Interviewer: The target is a potassium channel tetramerisation-type BTB domain-containing protein from Rhabditida, possibly just one domain of it: MSDSLIIRFNVGGTPMATLKTTFPVDSIFHKWFVSKTKASPFTSDKDGAYFVDRDPFSFGVVLNYFRLRKAGQLWEACLPKDPDRLAMLTQEADFFLLPQLRDQAICMLQLCSNKNDSNYINEMLSKSTSCPQGFEQKEDEEDF

The starting minibinder is: SVPAGFTPEERRIERRIRRYARWLLRQFIRDPEDKRRLKADFKARMNDLSLSIDERTEILVQFRRRVFGTRIEELRQ

Computed backbone of the complex, before any changes:
Amino acid sequence: MSDSLIIRFNVGGTPMATLKTTFPVDSIFHKWFVSKTKASPFTSDKDGAYFVDRDPFSFGVVLNYFRLRKAGQLWEACLPKDPDRLAMLTQEADFFLLPQLRDQAICMLQLCSNKNDSNYINEMLSKSTSCPQGFEQKEDEEDF
Amino acid sequence: SVPAGFTPEERRIERRIRRYARWLLRQFIRDPEDKRRLKADFKARMNDLSLSIDERTEILVQFRRRVFGTRIEELRQ
């Protein structure tokens, strides 16, 4: 069994896992989950996974950010390209205290052109599939 | 409040414009004052029955940019 080498997360119901060595020793994630020298805001569930009540897509990007940094590779490559996911990642990276990832997401978001924004939105509005989470949920609420 | 001449597809797109705008505010804007201001601005710009679906889409494009800019400024404070 390799549980001593693996950290498991439950991110809004989505199971995720990574190696303890994924997180640099000076990172807040190492202090929260590996060395435990700082109290984390997350509680283990009864299966020993840390419950993270956040966006699982953005948490997946966070894990890949650390994996690519560990490998000495261009971690910027793990960021999504679409503006809605970049905006979500911006606020999630800020929540997880990851200013380098947050600032990169902002930079990429601000580089989106007006023409690319219009094309993205027209595609999203005409599609019968694939919207940001929550966008297609039934809401019989107020006329906006 | 859409023109009576909108096709069923245009009515569908207009509903998705409103849902997308609502989702943007709920997802990204934390300050209640900013939320009220952005919502009121969007509603005021959309309050013209002569707007085509393309014009309504452009209002949404600019609204989204204002939402993202507002959130980025909140995070920089």

Where do they meet?

Designer: The binder's first and third helices lie against target helices carrying D84, A87, I121 and L125, while its first and second hold the target's terminal F144. Every structure and binding outcome here is computed, with nothing measured.

Interviewer: What do the binder mutations R19->K and F63->L do?

Designer: Predicted binding is essentially unchanged, so the start remains our baseline, the best design so far. In helix 1, lysine forms a salt bridge with target E136, which arginine only grazes. Neither side chain at 63, in helix 3, steadily touches the target.

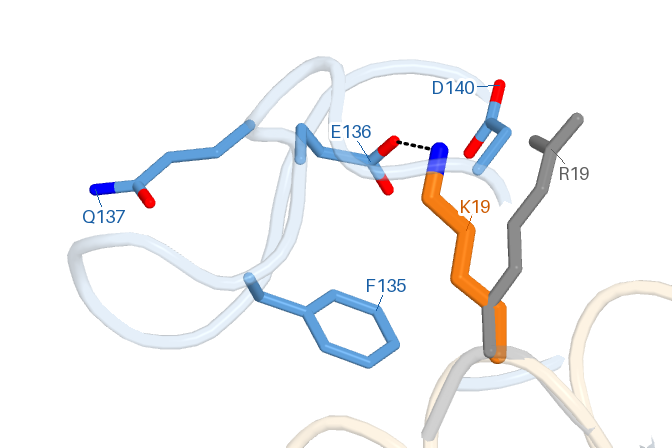
R19->K near target F135 and E136, with the old side chain gray, the new one orange and target residues blue. Here and below, any dashes link polar atoms that lie close in one sampled model; the text follows the consensus of the predictions, so the two can differ.

Interviewer: And L25->P with R26->Q?

Designer: That variant is a poorer predicted binder. Helix 1 loses L25's packing on target F144 and R26's salt bridge to target E139. Proline may also distort the helix.

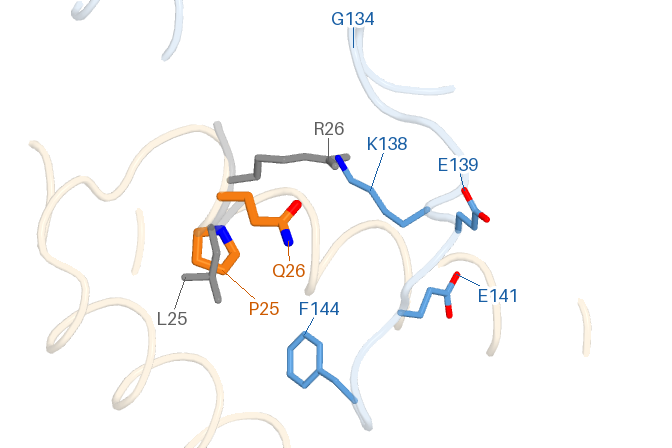
L25->P and R26->Q near target E139 and F144.

Interviewer: What about R12->M with R64->Q?

Designer: They are predicted to weaken binding greatly, leaving no reliable docked structure. In the baseline, helix 1's R12 hydrogen-bonds to the target's K127 backbone. Helix 3's R64 lies against target P83, Y120 and I121 and pairs with D84 and D117. Neutral replacements cannot form salt bridges, though either mutation could be responsible.

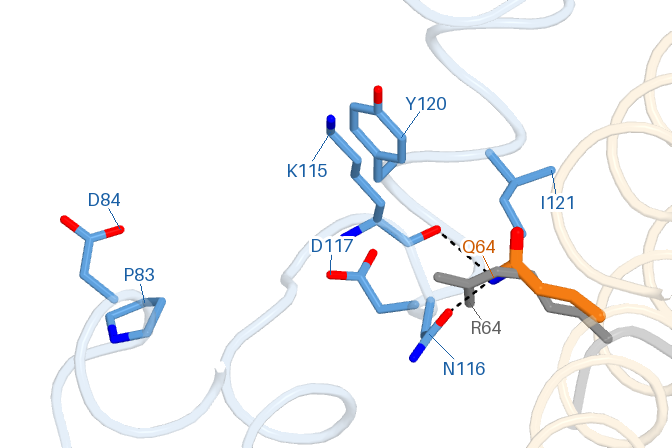
R64->Q near target D84, D117 and Y120.

Interviewer: L25->I and F63->I?

Designer: Together they make a poorer predicted binder. Residue 25 still meets target F144 and residue 63 still has no steady partner, so the contacts don't explain it.

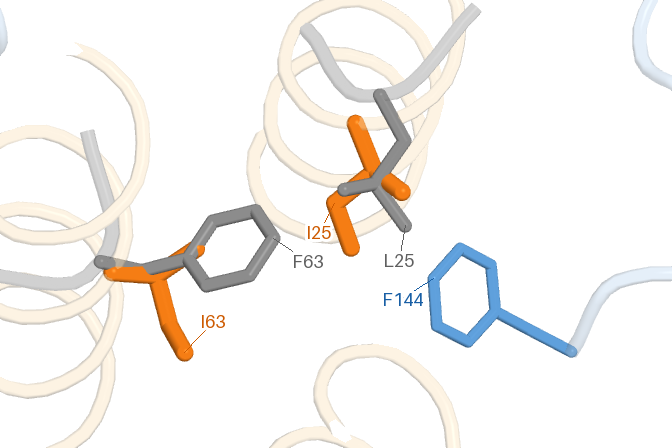
L25->I and F63->I, with target F144.

Interviewer: How does F42->I with R71->L fare?

Designer: It is a better predicted binder and becomes the baseline. In helix 3, arginine's hydrogen bond to target Q91 gives way to leucine packing on A87 and Q91, plausibly suiting that partly nonpolar surface. In helix 2, residue 42 keeps touching target F144, which gains binder M46 but loses L25 and K39. Neither mutation can take sole credit.

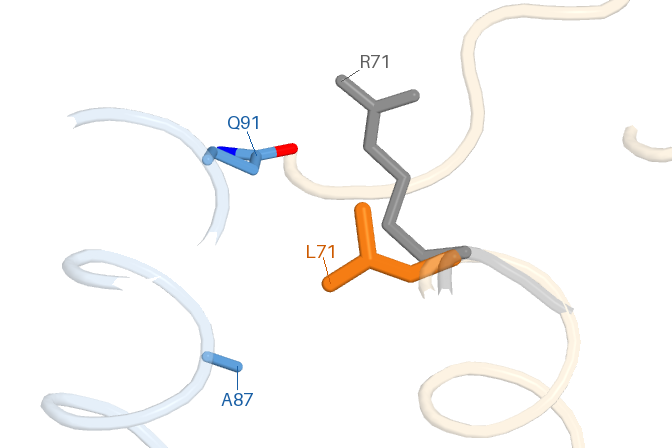
R71->L near target A87 and Q91.

Interviewer: What follows from R22->N with L75->Q?

Designer: The pair is predicted to weaken binding. In helix 1, residue 22 trades its salt bridge with target E141 and its F144 contacts for hydrogen bonds to the D140 and E142 backbone. In helix 3, glutamine still touches target T90 and D94, but is more polar than leucine. Either change could be costly.

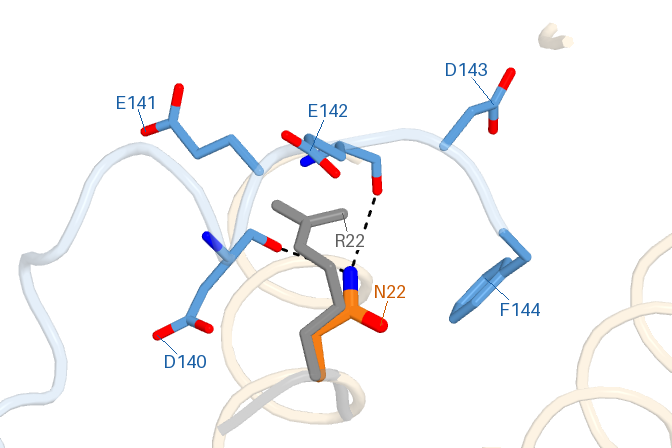
R22->N near target D140, E141 and F144.

Interviewer: And L71->N with I72->W?

Designer: Predicted binding weakens sharply, and no dependable binding arrangement emerges. In the baseline, L71 covers target A87 and Q91, while I72 rests on I106 and Q110. Asparagine may be too polar here, or tryptophan too bulky.

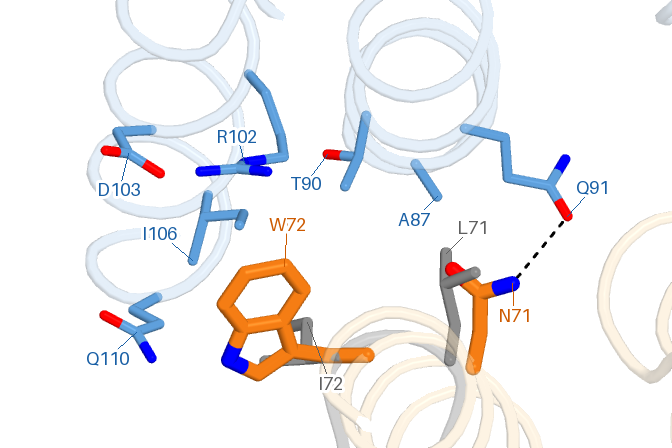
L71->N and I72->W near target A87, Q91 and I106.

Interviewer: What happens with F28->K and R30->T?

Designer: This is a much poorer predicted binder. Helix 1's F28 packs against target A87, M88 and Q91, whereas lysine keeps only a backbone hydrogen bond to Q91. Threonine removes a loop charge near the target's similarly charged R54, which should help, so I suspect the lost ring.

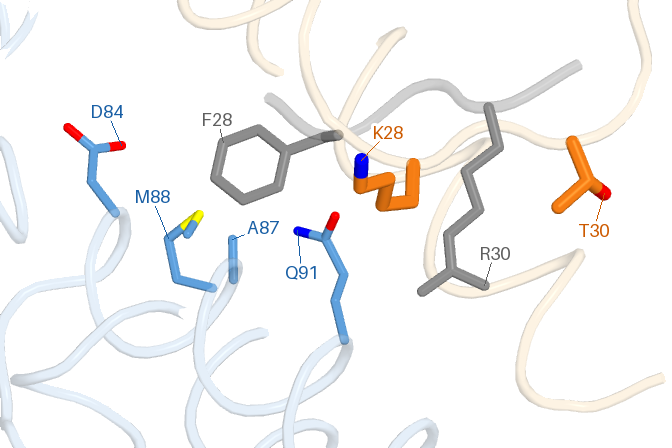
F28->K and R30->T near target A87, M88 and Q91.

Interviewer: And Q27->E with F28->Q?

Designer: They are predicted to weaken binding. Glutamate loses residue 27's packing on target M88. Glutamine at 28 still touches target A87 and M88 and hydrogen-bonds to Q91 and the D84 backbone, but polar contacts may be poor substitutes for nonpolar cover here.

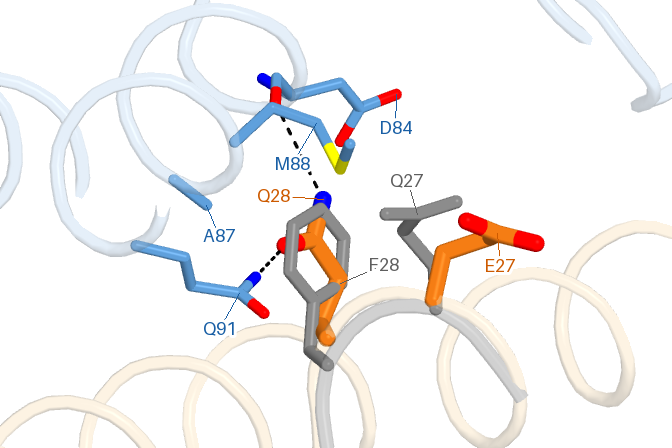
Q27->E and F28->Q near target D84, M88 and Q91.

Interviewer: What about T57->I and T70->V, in helix 3?

Designer: Predicted binding stays about level, and the baseline stands. Isoleucine settles against target N122 and L125, which threonine only brushes, but binder L60 loses L125, perhaps cancelling the gain. Residue 70 has no lasting target contact either way.

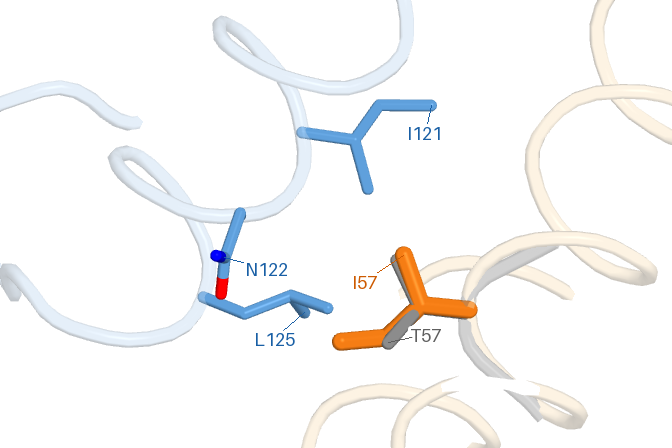
T57->I near target I121, N122 and L125.

Interviewer: R19->W with R64->K?

Designer: The result is a poorer predicted binder. Tryptophan exchanges the salt bridge to target E136 for packing along C131 to G134. Lysine keeps target P83, I121 and D84 but loses Y120 and D117, suggesting that arginine's longer reach and broad charged tip matter.

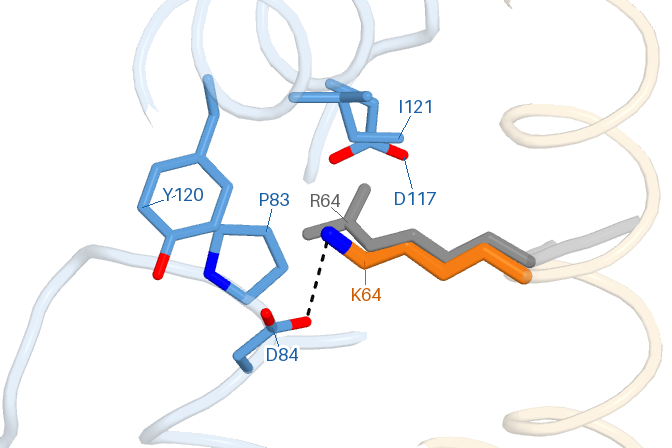
R64->K near target D84, D117 and Y120.

Interviewer: And R26->M with M46->I?

Designer: They leave predicted binding much the same and aren't kept. Residue 26 lets go of target E139, and helix 2's residue 46 lets go of F144, so those contacts seem dispensable.

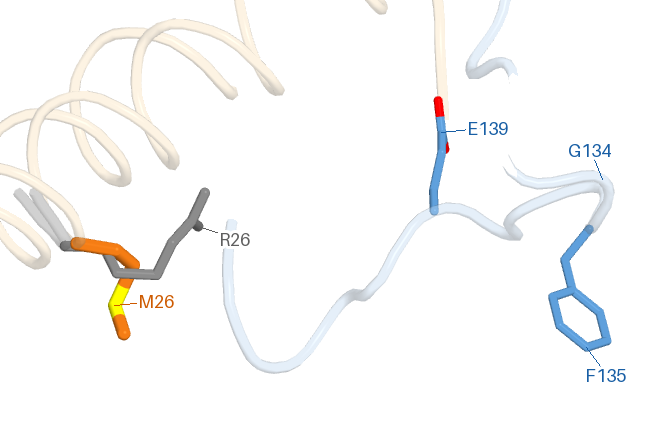
R26->M near target F135 and E139.

Interviewer: How about F28->Y with R76->E?

Designer: That combination is predicted to weaken binding. Tyrosine retains packing on target A87 and M88 and adds hydrogen bonds to the D84 and M88 backbone, but binder W23 loses D84 and L71 loses A87. The hydroxyl may unsettle its neighbours. Meanwhile, helix 3's residue 76 reverses charge and loses a faint contact with target I106.

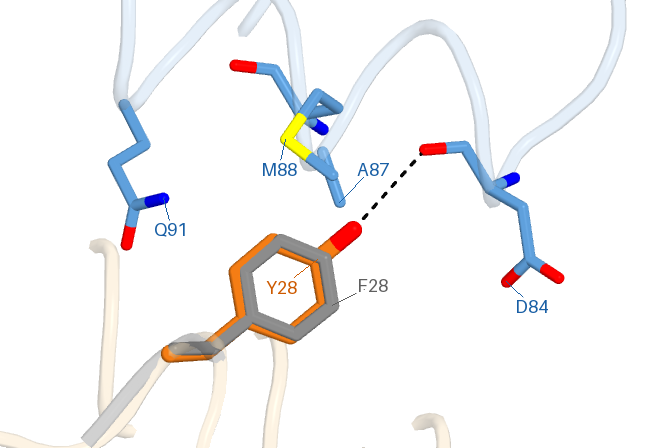
F28->Y near target D84, A87 and M88.

Interviewer: What do R16->K and R26->K do?

Designer: They are predicted to strengthen binding, and both enter the baseline. In helix 1, residue 16 keeps its bond to the target's K127 backbone and gains C131, giving up M124, L125, F135 and E136. Residue 26 moves from target E139 to F135. The slimmer lysines may fit this loop better, but the contacts offer no clear explanation.

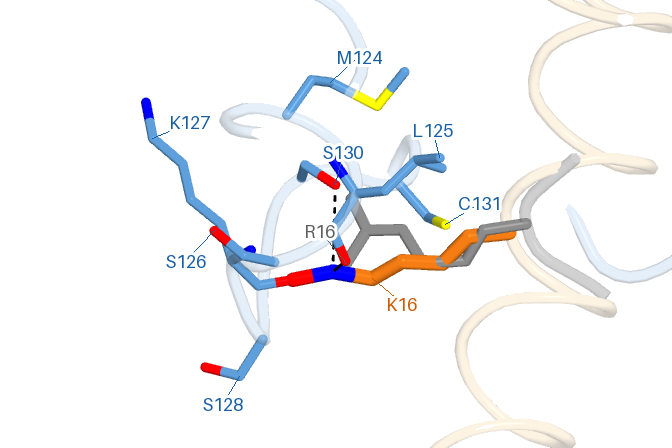
R16->K near target L125, K127 and C131.

Interviewer: And K16->R with R64->N?

Designer: It is a far poorer predicted binder, with no trustworthy placement on the target. Earlier baselines dock with arginine at 16, so I suspect residue 64: short, neutral asparagine is unlikely to span target D84 and D117.

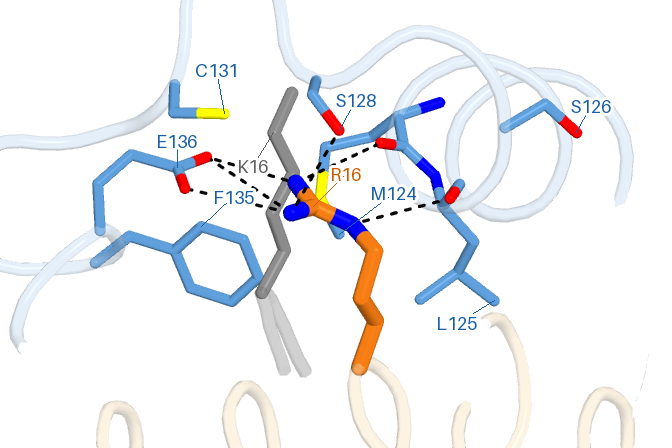
K16->R near target M124, C131 and E136.

Interviewer: What about R30->Q with V61->S?

Designer: Predicted binding weakens. Helix 3's valine sits against target I121, which the smaller, polar serine only skims. That lost packing is the likelier cause, since glutamine removes the possible repulsion from target R54.

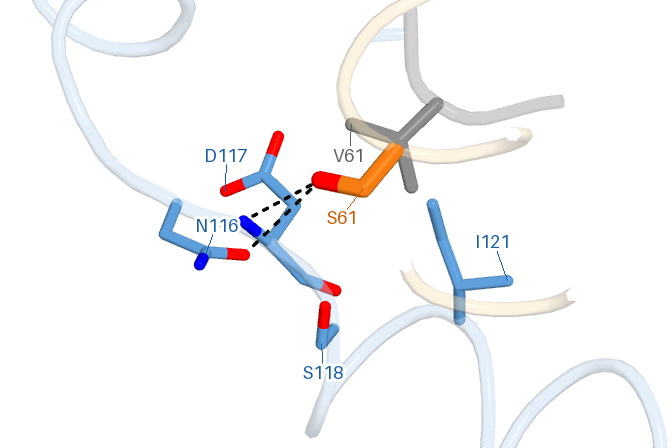
V61->S near target S118 and I121.

Interviewer: A21->Y with L71->M?

Designer: Predicted binding hardly shifts, so the baseline stays. In helix 1, tyrosine touches target F144 just as alanine does. Methionine keeps target A87 and adds T90 and Q91, without evident benefit.

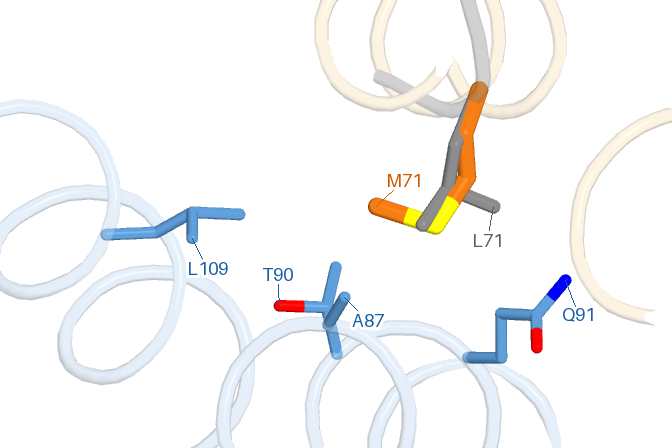
L71->M near target A87, T90 and Q91.

Interviewer: Which design comes out best overall?

Designer: The one carrying R16->K, R26->K, F42->I and R71->L, a far better predicted binder than the start: SVPAGFTPEERRIERKIRRYARWLLKQFIRDPEDKRRLKADIKARMNDLSLSIDERTEILVQFRRRVFGTLIEELRQ

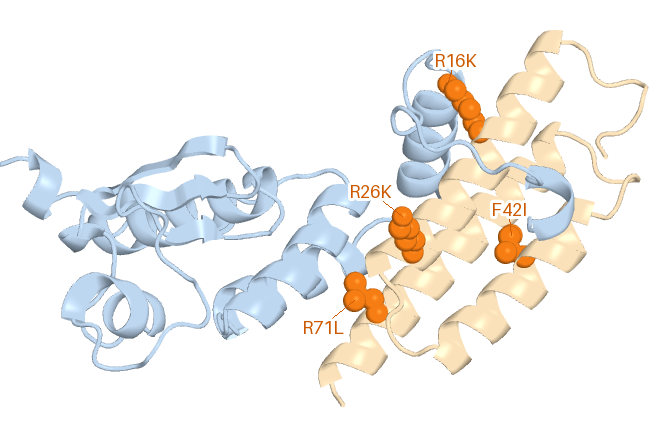
The final complex, with the target pale blue, the binder pale orange and side chains differing from the start as orange spheres.

Interviewer: So what does this target want from a binder?

Designer: Mutations come in pairs, so individual roles are inferred. The predictions favor arginine at binder position 64, spanning target D84 and D117, and phenylalanine at 28, over A87 and M88. They favor nonpolar side chains along helix 3: V61 on target I121, leucine or methionine at 71 on A87, I72 on I106, and L75 on T90.

In helix 1, lysines at 16 and 26 are favored together against the target's loop, while Y20 bonds to target D84 and I13 and I17 cover L125. The surroundings of target F144 appear more forgiving.

The predictions argue against shortening or neutralising residue 64, adding polarity at 28 or 61, putting proline in helix 1, and combining a small polar residue at 71 with a bulky one at 72. Extra contacts alone do not ensure better predicted binding.